Biochemist: The target is a DUF448 domain-containing protein: MKNEKNNITRKCIVTSLILPVEKLTRFSFNKTTKELKLDIDKNLKSRGAYFLKNKDNWEILKKRRLLNKTFKYNFTIDIYNDIEKALWGTYEQEKNK

The starting nanobody, numbered sequentially along the chain, is: EVQLVESGGGVVQPGRSLRLSCAASGFTIGRKEMHWVRQAPGKGLEWIGNIFGGISPKYNPSLKSLVTISRDDSTNTLYLQMNSLRAEDTAIYYCARSDYVSLYGANPQGLQSWGKGTLVTVSS

Predicted complex (target, then binder):
């Protein structure tokens, strides 16, 4: 391995911090099919947005509608509420009970 | 390797209930968005619903009163319970895996891994 550190970094849309991609949550939006996805495995090819996952950053993202700005699409508050459930209602959250 | 094997299909009388199973191997079923999709003879794919993690299943509005999706993490198995079956419910039923979580816009043609399907025939 030429470099043990991962060279793939991305900017968080909330904090503007540039972080290793494995520390970020990726949203993917296909504007042709109008499909918004949480890209857990980070293998989708559609346009992406990256987000350092914590509750404080999420509240900023939701209040400012940053996915709407990033993807230039009008996602409703109901969609943001569904995203919130997916972020903190995943299999990983079940281990914290 | 990822494998999905549906079972529980067969001939059933109208008005009866039927429970389909989907046994998954090669991955942990609760960590992926799992879908049920059906295809009636001569028709396109019809999305039934999905389940992911600890959140409540989502359903096709036209079917939500007739179906229940559940998952058993200990056996790595997805279930589809169908009630009050009608002749129009005759179809091949597929389970499918998404490599992502569908947050907006669900499209069955975009699912990554599919089982072979199990045939349900609703007939007297």
């Amino acid at each position: 391995m030429k470099n043990e550190k991962n060279n793939i970094t991305r900017k968080c849309i909330v904090t503007s911090l540039i972080l290793p991609v494995e520390k970020l949550t990726r949203f993917s939006f296909n504007k042709t099919t109008k499909e918004l996805k949480l890209d857990i495995d980070k293998n989708l090819k559609s346009r992406g947005a990256y987000f350092l996952k914590n509750k404080d950053n999420w509240e900023i993202l939701k209040k400012r509608r940053l996915l709407n700005k990033t993807f230039k699409y009008n996602f409703t508050i109901d969609i943001y509420n569904d995203i919130e459930k997916a972020l903190w209602g995943t299999y990983e959250q079940e281990k914290n009970k | 390797e990822v494998q999905l094997v549906e079972s529980g299909g067969g001939v059933v009388q109208p008005g009866r209930s039927l429970r389909l199973s989907c046994a998954a191997s090669g991955f942990t079923i609760g960590r992926k968005e799992m879908h049920w999709v059906r295809q009636a003879p001569g028709k396109g794919l019809e999305w039934i619903g999905n389940i992911f993690g600890g959140i409540s299943p989502k359903y096709n509005p036209s079917l939500k009163s007739l179906v229940t999706i559940s998952r058993d993490d200990s056996t790595n198995t997805l279930y589809l319970q169908m009630n009050s079956l009608r002749a129009e419910d005759t179809a091949i039923y597929y389970c499918a895996r998404s490599d992502y979580v569908s947050l907006y816009g669900a499209n069955p043609q975009g699912l990554q891994s599919w089982g072979k399907g199990t045939l349900v025939t609703v007939s007297s």

Structural biologist: Every structure and outcome here is a computed prediction, with no experimental confirmation.

Biochemist: Is binding to the target diminished in the F52W variant?

Structural biologist: No, it is predicted to be about the same, so the parent sequence stays. Either ring at this CDR2 position rests against target I40.

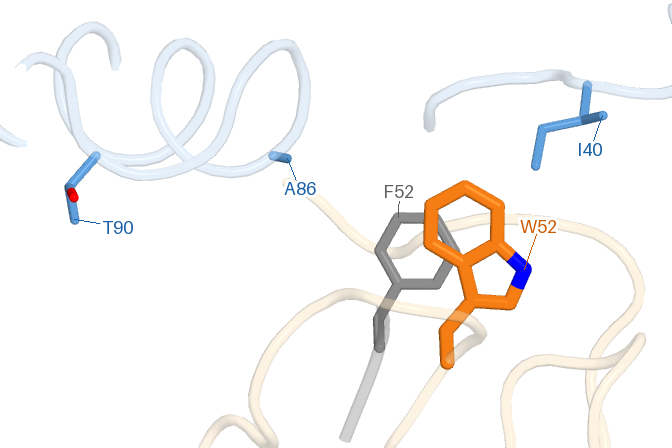
F52W beside target I40, A86 and T90, with the old side chain gray, the new one orange and target residues blue. Here and below, any dashes link polar atoms that lie close in one sampled model; a bond that most other predictions lack is treated as absent in the text.

Biochemist: Would V101F be preferred over the parent sequence?

Structural biologist: No, neither is expected to bind better, so valine stays. Both residues at this CDR3 position hydrogen-bond to target L38, backbone to backbone. The pose shifts: phenylalanine trades target I40 for A86, and gains elsewhere may offset packing lost by binder L103.

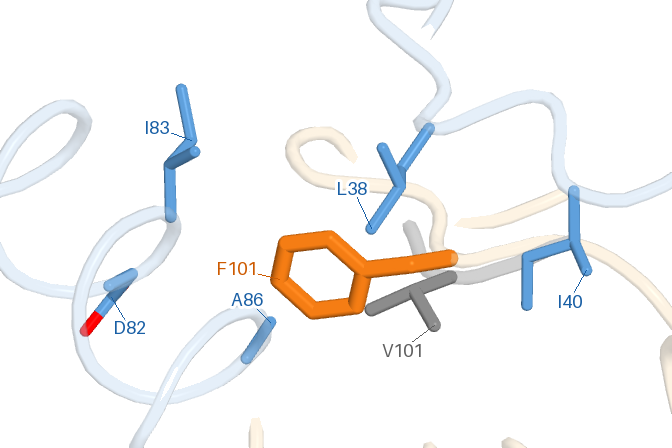
V101F with target L38, I40 and A86.

Biochemist: Rank L103Y against the parent sequence: which binds more strongly?

Structural biologist: The parent sequence, by prediction. In CDR3, L103 nestles among target F27, L36, K37, L38 and I83. Tyrosine may be too large or polar for that mostly hydrophobic patch, but the variant cannot be placed reliably.

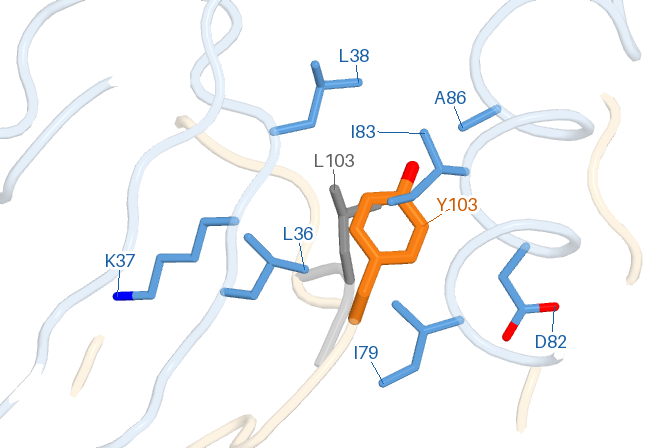
L103Y with target L36, L38 and I83.

Biochemist: Does binding get worse or better with Y100I?

Structural biologist: Worse, the prediction suggests. This CDR3 tyrosine hydrogen-bonds to target K37 and lies against K37 and L44. Isoleucine's side chain cannot form that bond, though an uncertain pose leaves the cause open.

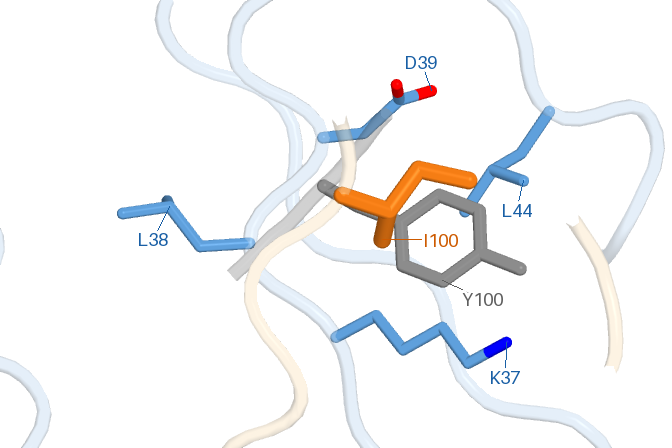
Y100I with target K37 and L44.

Biochemist: Does Y104L hold on to the target more tightly?

Structural biologist: Yes, its modelled grip is far tighter, and it becomes the parent sequence. In CDR3, leucine keeps the backbone bond to target L36 and the packing against L36, Y73, F75 and I79. It gives up a hydrogen bond to target Y73 and touches K34. A compact, nonpolar side chain probably fits this hydrophobic cluster better.

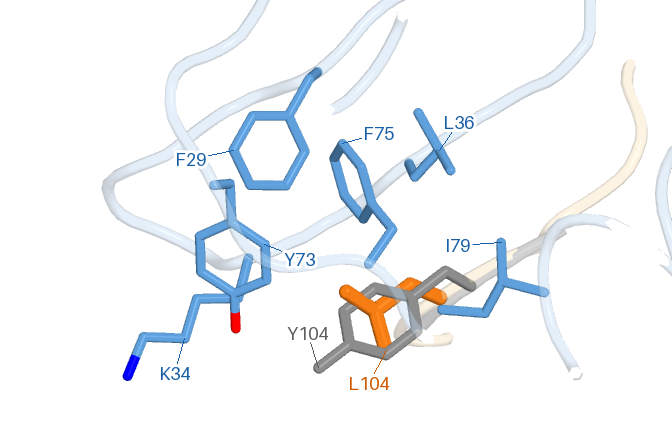
Y104L with target K34, L36, Y73, F75 and I79.

Biochemist: Say whether A106V raises binding.

Structural biologist: It does in the prediction, and is carried forward. Either residue at this CDR3 position only grazes target E35, so local contacts don't explain the gain. Elsewhere, binder G30 and D73 pick up target Y91.

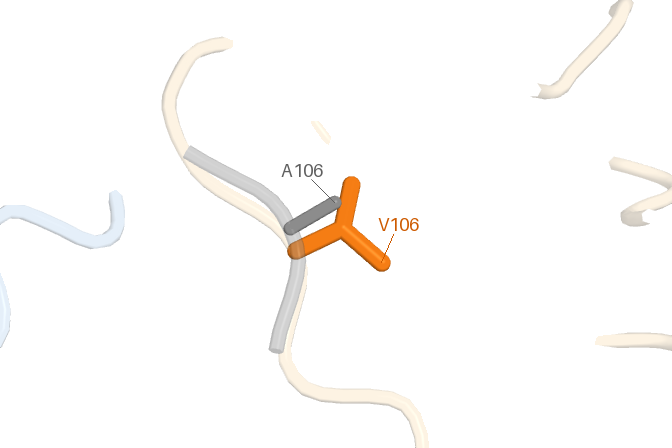
A106V, with no target residue close enough to be drawn.

Biochemist: Is binding diminished with L104G?

Structural biologist: Yes, predicted binding falls sharply. Glycine loses the backbone bond to target L36 and the packing in the surrounding cluster, merely brushing target I79 and D82 as the pose shifts. The leucine seems to anchor the loop.

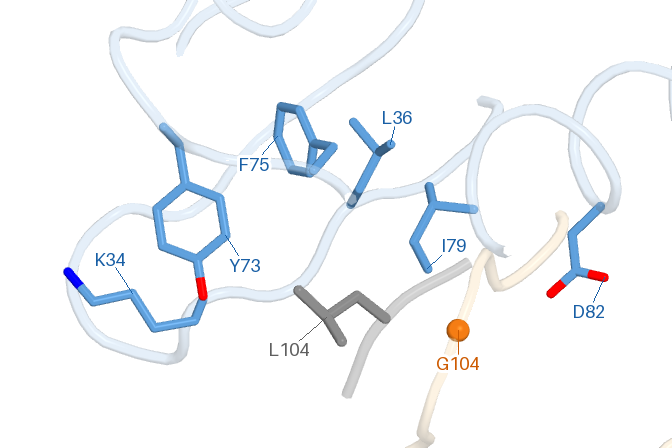
L104G with target L36, Y73, F75, I79 and D82.

Biochemist: Would I55G be preferred for engaging the target?

Structural biologist: No, the parent sequence is expected to bind better. In CDR2, I55 leans on target helix residues D82, K85 and A86. Glycine makes no lasting contact, presumably because it has no side chain to reach them.

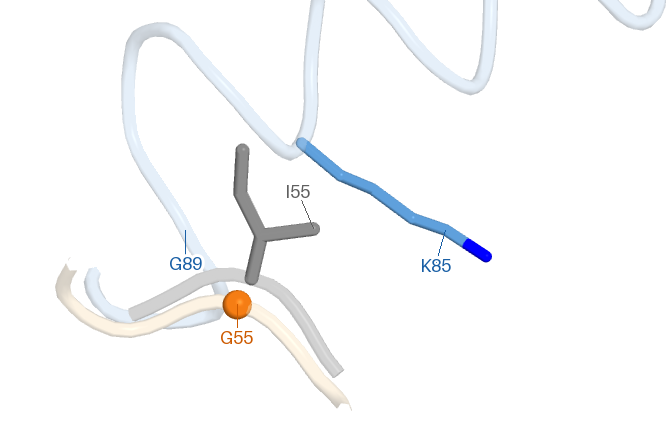
I55G with target K85 and G89, the old binder laid onto the new pose.

Biochemist: Rank G54E against the parent sequence.

Structural biologist: The variant is predicted to bind more strongly and becomes the parent sequence. This CDR2 glycine hardly reaches target K85, whereas glutamate meets target G89 and T90, hydrogen-bonding to both the side chain and backbone of T90. Its length and hydrogen-bond acceptors likely suit that loop. Binder R31 also bonds to the backbone of target Y91, as binder G30 and D73 lose their earlier contacts there.

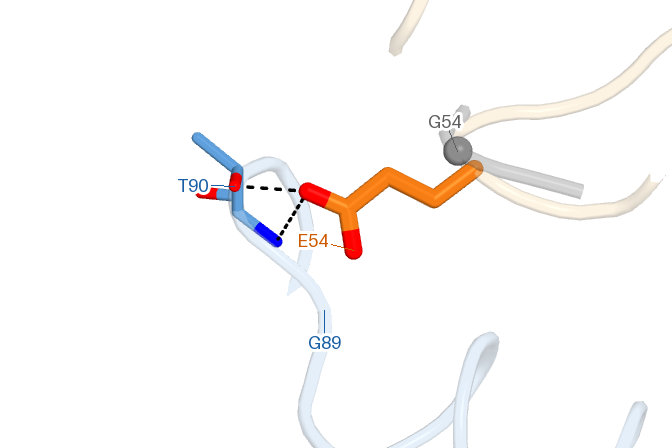
G54E with target G89 and T90.

Biochemist: Does binding get worse or better with L103V?

Structural biologist: Worse, as computed. Valine keeps the backbone bond to target L36 and gains I79, but loses F27, L38 and D82. Taken with the tyrosine trial, this suggests a pocket sized for leucine.

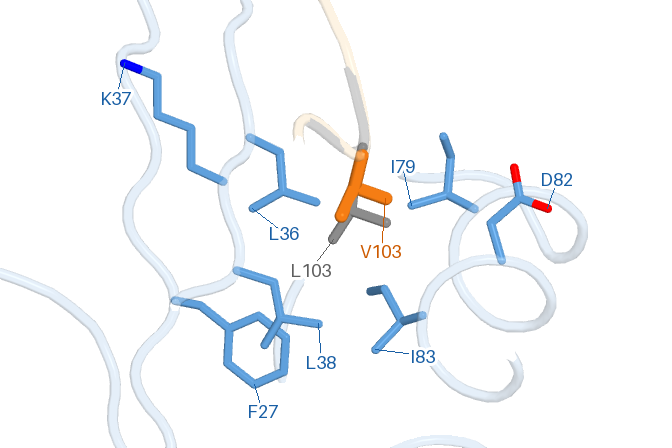
L103V with target F27, L36, L38, I79 and I83.

Biochemist: Does I55T hold on more tightly?

Structural biologist: No, its predicted grip loosens greatly. Isoleucine presses on target D82 and K85, while threonine just skims K85. Binder R31 also loses target Y91, and binder F52 loses target A86. A short polar side chain seems a poor fit, though why it costs more than glycine did in an earlier parent sequence is unclear.

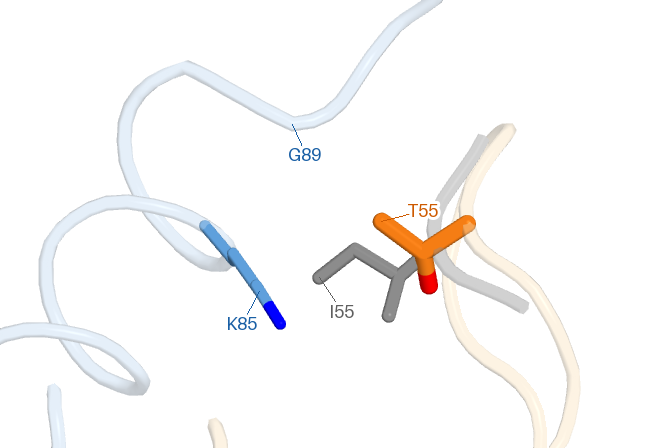
I55T with target K85 and G89, the old binder laid onto the new pose.

Biochemist: Say whether Y100D raises binding.

Structural biologist: It doesn't; computed binding is about flat, and tyrosine stays. Aspartate gives up packing against target K37 and L44 and approaches the like-charged D39, but hydrogen-bonds to the backbone of target I40. That bond, unavailable to isoleucine's side chain, may compensate.

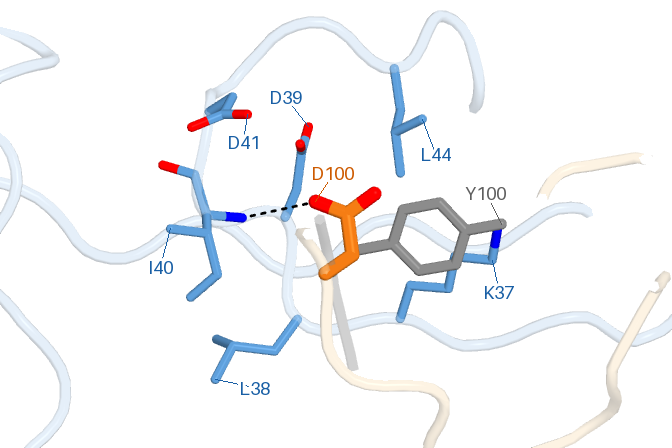
Y100D with target K37, D39, I40 and L44.

Biochemist: In the present parent sequence, is binding diminished by F52W?

Structural biologist: Yes, greatly, the prediction says. Phenylalanine now touches target I40 and A86, and tryptophan keeps only A86. Binder R31 loses target Y91, and binder E54 loses target G89. The larger ring, tolerated earlier, may disturb contacts formed since.

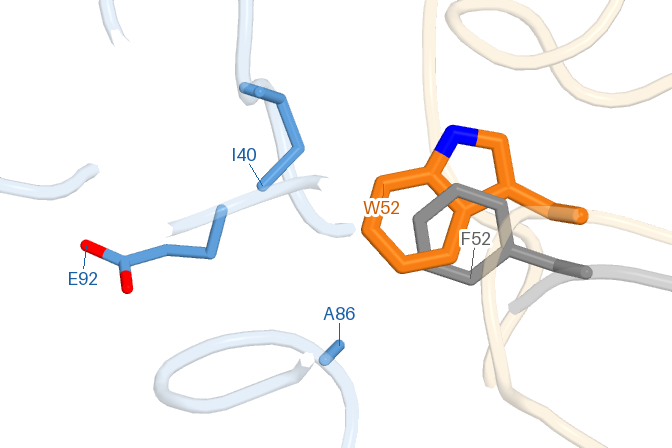
F52W with target I40, A86 and E92.

Biochemist: Would I55W be preferred over the parent sequence?

Structural biologist: No, the parent sequence is modelled to bind far better. Tryptophan keeps target K85 and swaps D82 for A86, while binder F52 loses target A86 and binder R31 loses target Y91. With glycine and threonine also faring worse, this spot appears to need a medium-sized hydrophobic residue.

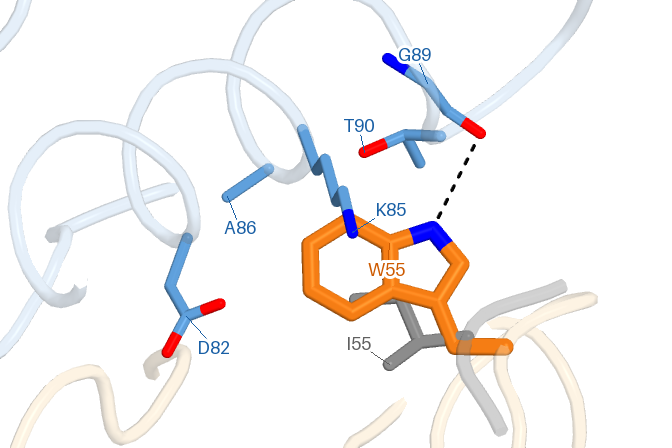
I55W with target D82, K85 and A86, the old binder laid onto the new pose.

Biochemist: Which binds more strongly, R31L or the parent sequence?

Structural biologist: Neither; their predictions look equivalent, so arginine stays. At this CDR1 position, leucine loses the hydrogen bond and packing with target Y91 and scarcely touches I40 and T90. Losing those arginine contacts is therefore unlikely by itself to explain the earlier declines.

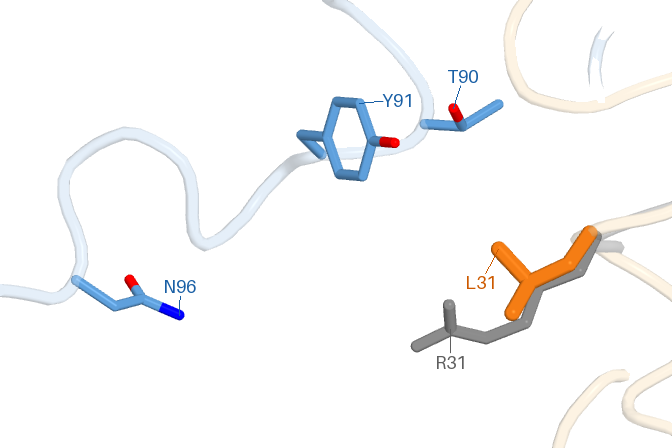
R31L with target T90, Y91 and N96.

Biochemist: Does binding get worse or better with R31K?

Structural biologist: Most likely neither, by prediction, and the mutation is not kept. Lysine still lies against target Y91 but lacks the hydrogen bond to its backbone, which again looks dispensable.

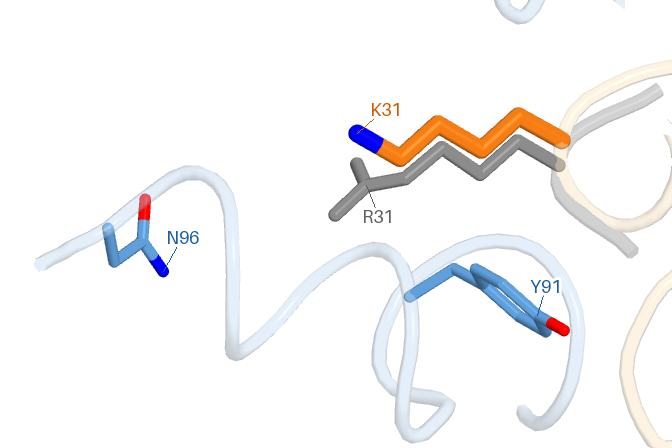
R31K with target Y91 and N96.

Biochemist: Which design ranks highest overall?

Structural biologist: G54E+Y104L+A106V, which has a confidently modelled interface and is predicted to bind far better than the start: EVQLVESGGGVVQPGRSLRLSCAASGFTIGRKEMHWVRQAPGKGLEWIGNIFGEISPKYNPSLKSLVTISRDDSTNTLYLQMNSLRAEDTAIYYCARSDYVSLLGVNPQGLQSWGKGTLVTVSS

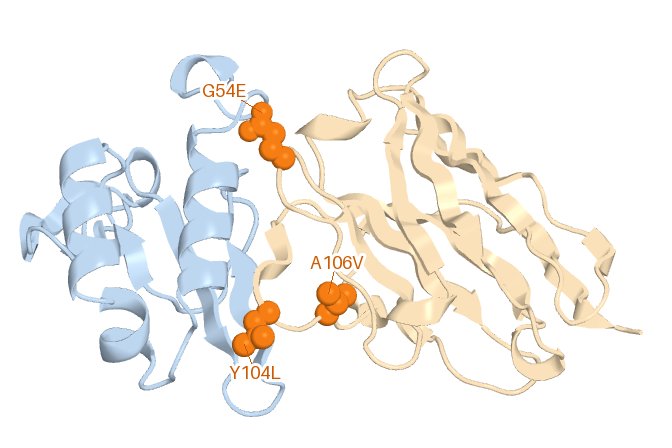
The final complex, with the target pale blue, the binder pale orange and the side chains that differ from the start as orange spheres.

Biochemist: What does this target want from a binder?

Structural biologist: The predictions favor a CDR3 whose backbone pairs with the target strand at L36 and L38, with leucines at binder positions 103 and 104 filling the hydrophobic patch between strand and helix. In CDR2, they favor phenylalanine at 52 against target I40 and A86, isoleucine at 55 against the helix, and glutamate at 54 bonding to target T90. Valine at binder 106 helps for unclear reasons.

Binder position 31 tolerates leucine or lysine, 101 accepts phenylalanine in the starting design, and 100 accepts aspartate but fares worse with isoleucine. The predictions argue against tyrosine or valine at 103, glycine or tyrosine at 104, tiny, polar or bulky replacements at 55, and tryptophan at 52 once the neighboring contacts are in place.